The target is a carrier domain-containing protein from unclassified Porticoccaceae.

Target sequence: MNTPDVISTTVYDLILASPMTKIKDVEPEHVLSEIKMDSLEKLSMAMDLEETFEIDMSDEDIEGFETVSDVITYLQRAVKSSD

Starting nanobody (both chains are numbered sequentially, not by an antibody scheme): EVQLVESGGGLVQAGGSLRLSCAASGFTVSKYTMYWYRQAPGKEREWVAAINKRGRTVYADSVKGRFTISRDNSKNTVYLQMNSLKPEDTAVYYCNVKIIESPRGFWAYWGQGTQVTVSS

Predicted complex (target, then binder):
């Protein structure tokens, strides 16, 4: 059972666990490329999110993420659809 | 305790092959996404390959068609088969896993690394 708070917290924790990021706090408005989440790190994040939420994400959707809020909004929609 | 131990590195001529191993303990490799990263001297660590719990594999463009990630669940081990090696593949190779730890979310674990040196 996933709530909006769980989705946001999971995304923040996953970004903070990335070896490439250097920030201490994640905000929804953060731009992924500015916090070192390039295409490869976005793919790594997506694989972890797919496992966590038991969903599938297309490569096209993953490449379209620009901000942290884009990721959260996508997951809120995707998790709601699979309920 | 989570541990990752890489092995199989060495010196090889360009065009040659090596197989790296990542022996894991403290968790089951088939339940998590497993990663290979590498770091050349003076460069940032870069992502190389991943295999998720469903067996989906993904590779960096620089290694596609040459490297293969796989796992042997009976040995709790992940492999990186490296073919057609180039001098630019020279690096320390690391395996990595992210594991959920309450209350902090994901925690990253790394091995000590294994040196791969490709001579021209």
């Amino acid at each position: 059972m996933n709530t909006p708070d769980v989705i946001s917290t999971t995304v923040y924790d996953l970004i903070l666990a990335s070896p490439m990021t250097k920030i201490k706090d994640v905000e929804p408005e953060h731009v992924l490329s500015e916090i070192k989440m390039d295409s490869l790190e976005k793919l790594s994040m997506a694989m972890d999110l797919e496992e966590t939420f038991e969903i599938d994400m297309s490569d096209e959707d993953i490449e379209g993420f620009e901000t942290v809020s884009d990721v959260i909004t996508y997951l809120q929609r995707a998790v709601k659809s699979s309920d | 305790e989570v541990q990752l131990v890489e092995s199989g590195g060495g010196l090889v001529q360009a065009g040659g092959s090596l197989r790296l191993s990542c022996a894991a303990s403290g968790f089951t490799v088939s339940k998590y996404t497993m990663y290979w990263y590498r770091q050349a001297p003076g460069k940032e660590r870069e992502w190389v390959a991943a295999i998720n719990k469903r067996g989906r594999t993904v590779y960096a463009d620089s290694v596609k068609g040459r490297f293969t990630i796989s796992r042997d669940n009976s040995k709790n081990t992940v492999y990186l088969q490296m073919n057609s090696l180039k001098p630019e593949d020279t690096a320390v190779y690391y395996c990595n896993v992210k594991i959920i730890e309450s209350p902090r979310g994901f925690w990253a674990y790394w091995g000590q690394g294994t040196q791969v040196t490709v001579s021209s």

All structures and changes in binding described here are computational predictions, not laboratory measurements.

The first variant carries N52D in the nanobody's CDR2, and predicted binding is unchanged from the starting design, which serves as the reference until a variant surpasses it. Asparagine and aspartate both rest against the target's M47. They are nearly the same shape, and the added negative charge appears neither to help nor to hinder.

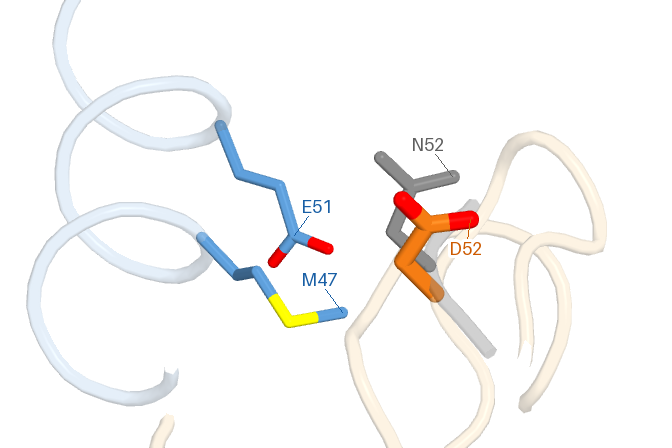
N52D beside target M47 and E51, with the old side chain in gray, the new one in orange and target residues in blue. These views use one predicted model apiece and draw its polar contacts as dashes; some don't hold up in repeat predictions, and the text doesn't count them.

G105S, in CDR3, scores about level with the reference. The glycine only grazes the target's D13, and the serine finds no lasting partner, so its hydroxyl seems to add nothing to the interface.

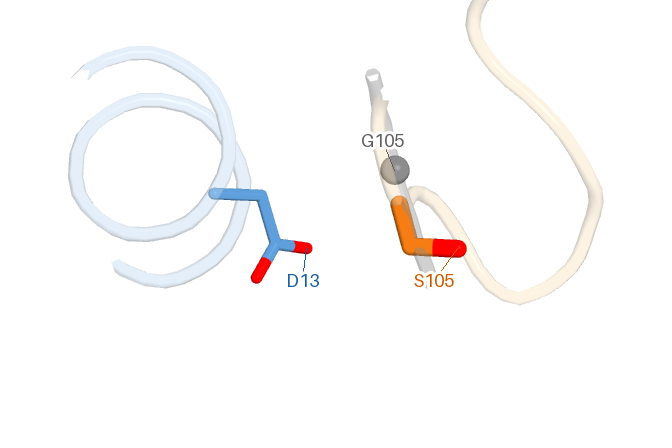
G105S, shown with target D13.

With R56L in CDR2, computed binding stays about where it was. The arginine forms a salt bridge with the target's D59, whereas leucine makes no stable contact, and the binder's A50 and N52 also lose their packing against target M47. A salt bridge can look important in a model, yet this one appears dispensable, perhaps because water solvates the separated charges about as well.

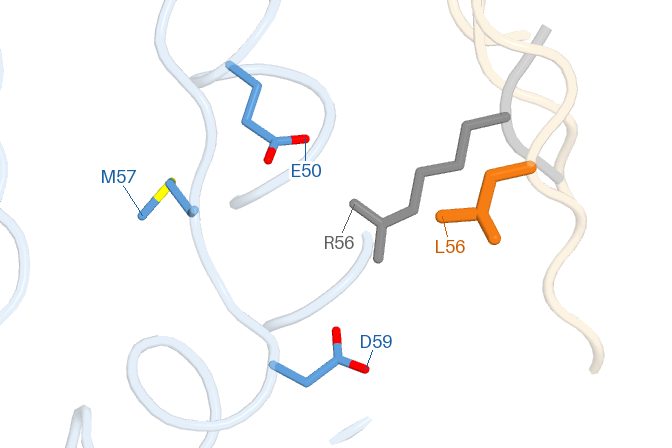
R56L, shown with target E50, M57 and D59.

The CDR1 substitution T33D reduces predicted binding. In the reference, threonine lies against the target's M47 and hydrogen bonds to its E51, with a backbone hydrogen bond as well. The variant cannot be placed reliably on the target, so its contacts are unknown. A plausible cause is repulsion, since aspartate brings a negative charge toward a target helix that already carries D48 and E51.

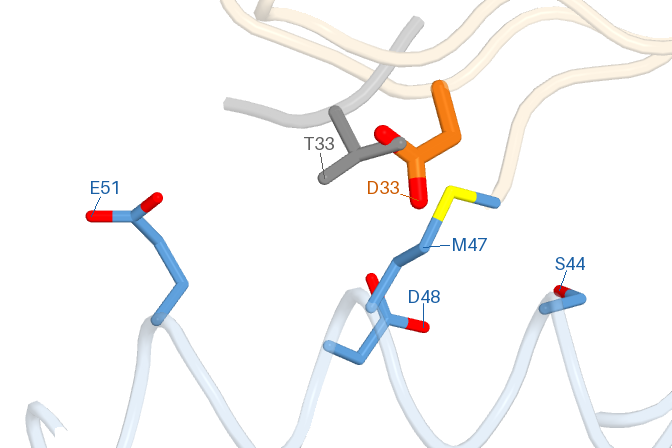
T33D, shown with target S44, M47, D48 and E51.

Back in CDR2, N52S leaves predicted binding essentially unchanged. The shorter serine only brushes the target's M47 and E51, where asparagine packed against M47. Together with N52D, this suggests that the original asparagine contributes little.

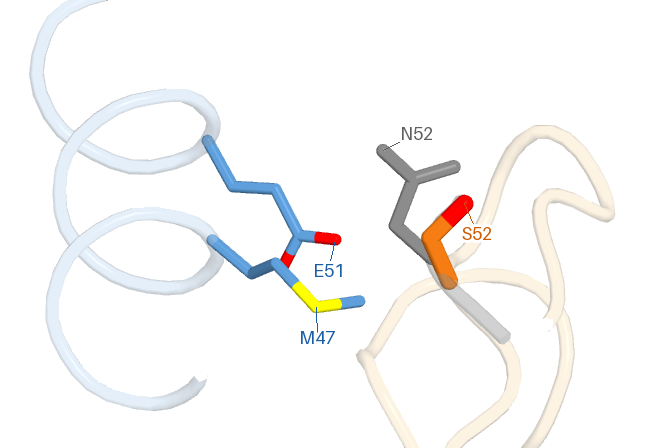
N52S, shown with target M47 and E51.

The next variant pairs T33V in CDR1 with S102L in CDR3, and it is expected to enhance affinity greatly. Valine resembles threonine in shape but has a methyl group in place of the hydroxyl. It gives up the hydrogen bonds to the target's E51 and packs against both M47 and E51. That glutamate finds other partners in the binder, a hydrogen bond from N52 and a salt bridge from K53, while binder Y35 gains packing on target D48.

At position 102, serine had no consistent contact, but leucine reaches the target's V6, T52 and F53. Covering this largely nonpolar patch is an attractive explanation, although the gain cannot be assigned to either substitution because they arrive together. Both are carried forward in the new reference.

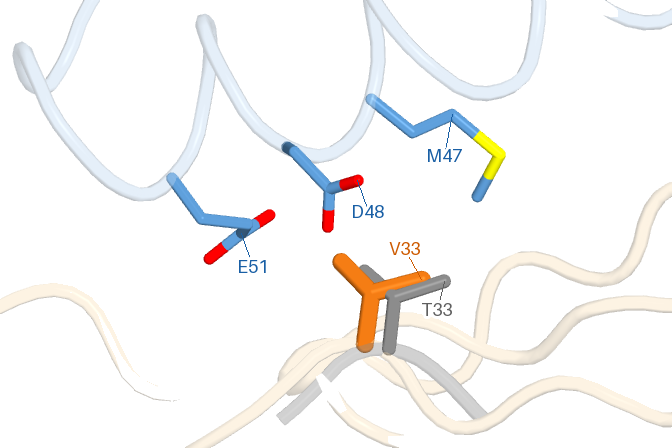
T33V, shown with target M47, D48 and E51.

Combining V33P in CDR1 with I100T in CDR3 sends computed binding sharply down. Proline keeps valine's contact with the target's E51 but not with M47, and threonine keeps isoleucine's contact with the target's T52 but not with T10. Hydrogen bonds from binder Y35 to target S44 and from binder N52 to target E51 disappear, as does the packing of binder V58 on target M47. Proline may distort the backbone, and threonine offers less nonpolar surface, so either or both could be responsible.

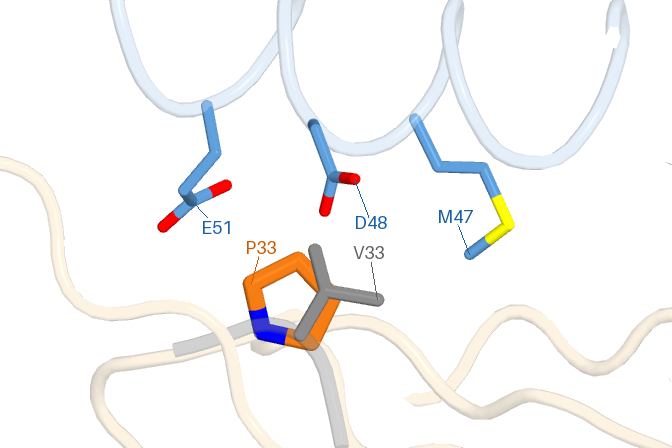
V33P, shown with target M47, D48 and E51.

R56I, in CDR2, makes no appreciable difference to predicted binding. The salt bridge to the target's D59 is lost, and isoleucine only skims its M47. Two nonpolar replacements, made on different references, now suggest that this arginine is not needed, though neither offers an advantage over it.

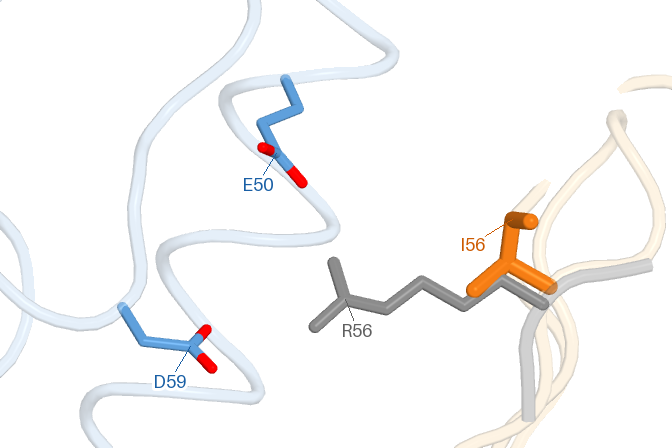
R56I, shown with target E50 and D59.

The CDR3 variant I100K scores below the reference. Isoleucine sits against the target's T10 and T52, while lysine makes only glancing contact with these and with V6. Its neighbors in the binder suffer too: K98 leaves target L14, and L102 leaves target T52 and F53. A new salt bridge between binder R56 and target E50 does not make up the difference. A long, charged side chain probably fits poorly where a compact, nonpolar one supported the loop's packing.

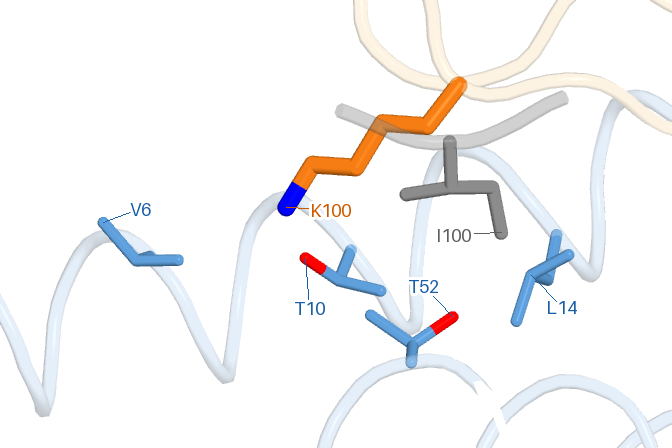
I100K, shown with target V6, T10, L14 and T52.

At the same position, I100L strongly reduces predicted binding. Leucine keeps no steady hold on the target's T10 or T52. Binder L102 again loses target T52 and F53, and binder F106 loses target A17, although binder R54 gains a salt bridge to target E51. Leucine and isoleucine are isomers, so being hydrophobic is evidently not enough. Isoleucine branches closer to the backbone, and that shape may help seat the surrounding stretch of CDR3.

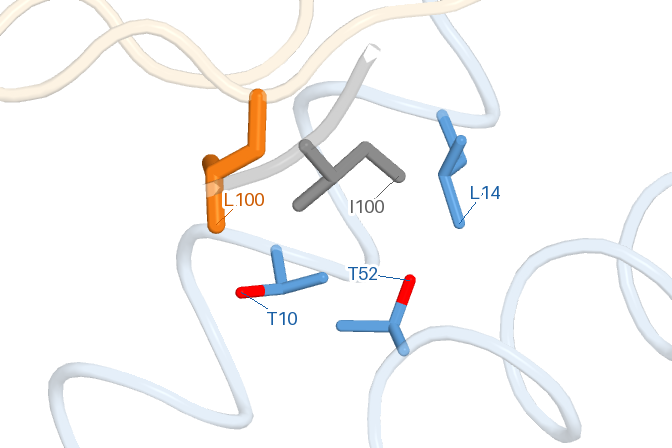
I100L, shown with target T10, L14 and T52.

When V33F in CDR1 is made together with F106I in CDR3, the variant scores far below the reference. Valine had packed against the target's M47 and E51, and phenylalanine 106 against its D13, L14 and A17. No dependable arrangement of the complex emerges for the variant, so there are no new contacts to compare. Crowding at 33 and the loss of a broad ring at 106 are both possible causes.

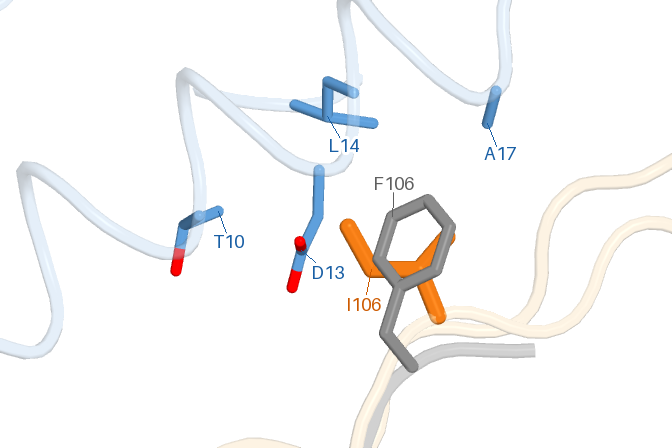
F106I, shown with target T10, D13, L14 and A17.

F106N, made alone, is expected to reduce affinity substantially. The phenylalanine ring covers D13, L14 and A17 on the target's N-terminal helix, whereas asparagine makes no persistent contact. The hydrogen bond from binder N52 to target E51 also goes. A small polar amide is probably a poor partner for a surface built partly of leucine and alanine.

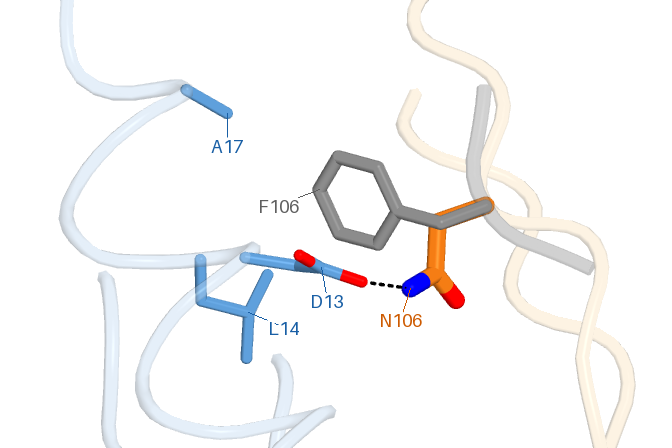
F106N, shown with target D13, L14 and A17.

With F106L, computed binding goes down, though less steeply than with asparagine. Leucine still lies against the target's D13 and L14 but does not reach A17. Nonpolar character seems to preserve part of the interaction, while the rest may require the size or flat face of the ring.

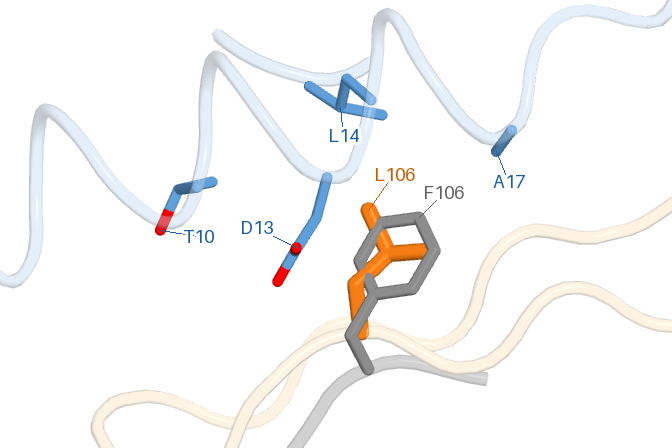
F106L, shown with target T10, D13, L14 and A17.

N52K, in CDR2, improves predicted binding. In the reference, asparagine touches and hydrogen bonds to the target's E51. Lysine lies along the target's M47 and E51 and forms a salt bridge with E50. Its hydrocarbon stem and positive tip seem well matched to a methionine bordered by acidic residues, a combination that aspartate and serine, tried on the starting design, could not supply.

The surrounding contacts shift as well. Binder Y35 gains packing on target M47, and binder W47 on target L43 and M47. Meanwhile, binder V33 loses target M47, Y35 loses a hydrogen bond to target S44, and binder K53 loses its salt bridge to target E51. The benefit may therefore reflect more than the new charge pair. N52K joins T33V and S102L in the reference.

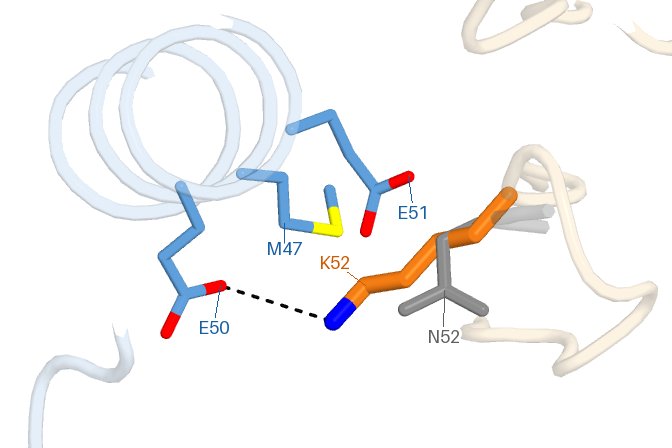
N52K, shown with target M47, E50 and E51.

With Y35H in CDR1, computed binding goes up. Tyrosine packed against the target's S44, M47 and D48, hydrogen bonding to D48 and to the backbone of S44. Histidine retains just the packing on S44 and the hydrogen bond to D48. Around it, binder V33 regains target M47, and the framework residue Y37 gains packing and a hydrogen bond with target E41. In exchange, binder W47 loses contact with target M47 and a hydrogen bond to the backbone of target L40, and binder I100 loses target T52.

These mixed changes do not clearly explain the gain, though the smaller ring may let its neighbors settle more comfortably while still serving as a partner for D48. Y35H is kept in the new reference.

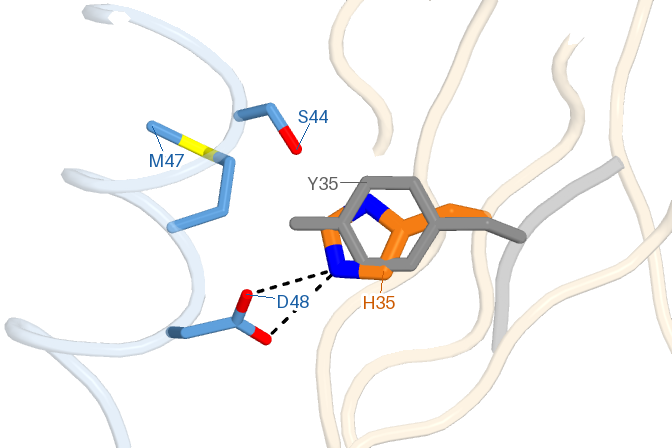
Y35H, shown with target S44, M47 and D48.

The CDR3 substitution L102Q leaves predicted binding about the same. Leucine contacts the target's V6, T52 and F53, while glutamine keeps V6 and adds a hydrogen bond to the target's D13. The polar contact may offset the lost packing, which suggests that this position need not be strictly hydrophobic. The reference retains leucine.

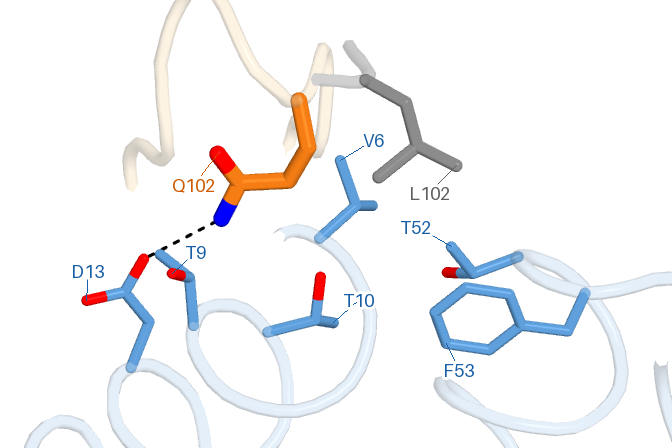
L102Q, shown with target V6, T9, T10, D13, T52 and F53.

F106I, this time as a single substitution, scores below the reference. Isoleucine keeps the target's D13 and L14 and picks up T10, but it loses A17. As with leucine, a branched aliphatic side chain seems unable to cover this helix the way the aromatic ring does.

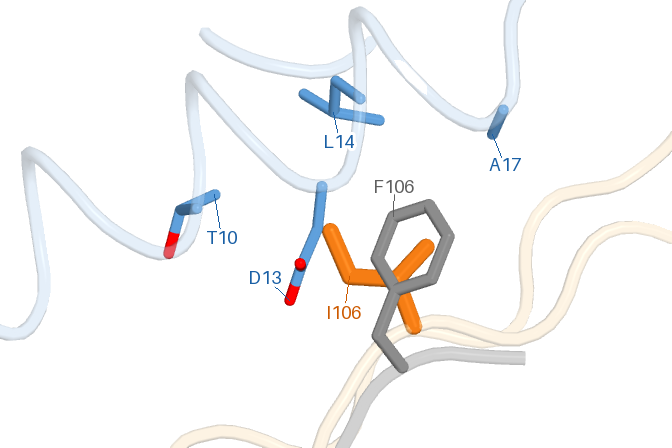
F106I, shown with target T10, D13, L14 and A17.

The best design overall carries T33V, Y35H, N52K and S102L. Its predicted binding is far better than that of the starting nanobody, and its interface is modelled with confidence.

Final sequence: EVQLVESGGGLVQAGGSLRLSCAASGFTVSKYVMHWYRQAPGKEREWVAAIKKRGRTVYADSVKGRFTISRDNSKNTVYLQMNSLKPEDTAVYYCNVKIIELPRGFWAYWGQGTQVTVSS

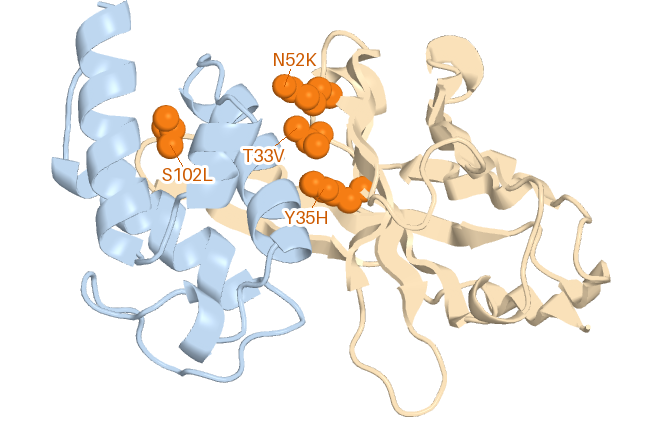
The whole final complex, with the target in pale blue, the binder in pale orange and the side chains that differ from the start as orange spheres.

The predictions favor a binder that engages two neighboring helical surfaces of this target. On the first, the target's M47 lies among the acidic D48, E50 and E51, and the preferred partners combine nonpolar packing with positive charge or hydrogen bonding. Lysine at binder position 52 rests on target M47 and, in the final model, pairs with both E50 and E51. Histidine is favored over tyrosine at 35, where it hydrogen bonds to target D48, which also forms a salt bridge with binder K98. A compact, uncharged valine suits position 33. Aspartate there is disfavored, and proline and phenylalanine are suspect, although each was tried only alongside another substitution.

The second surface, formed by the target's N-terminal helix together with T52 and F53, is covered by CDR3. Here the predictions favor phenylalanine at 106, spanning target D13, L14 and A17, over leucine, isoleucine and especially asparagine. They also favor keeping isoleucine at 100, where lysine and even leucine reduce computed binding, possibly by unsettling the loop. Position 102 accepts leucine or glutamine, both long enough to reach target V6.

Binder framework residues, including Y37, W47 and W110, complete the modelled interface around the target's P19, L40, E41, L43 and S44, but their preferences are untested. The substitutions tried at binder positions 56 and 105 make little predicted difference. The clearest things to avoid are a negative charge at 33, a change of shape at 100 and the loss of the aromatic ring at 106.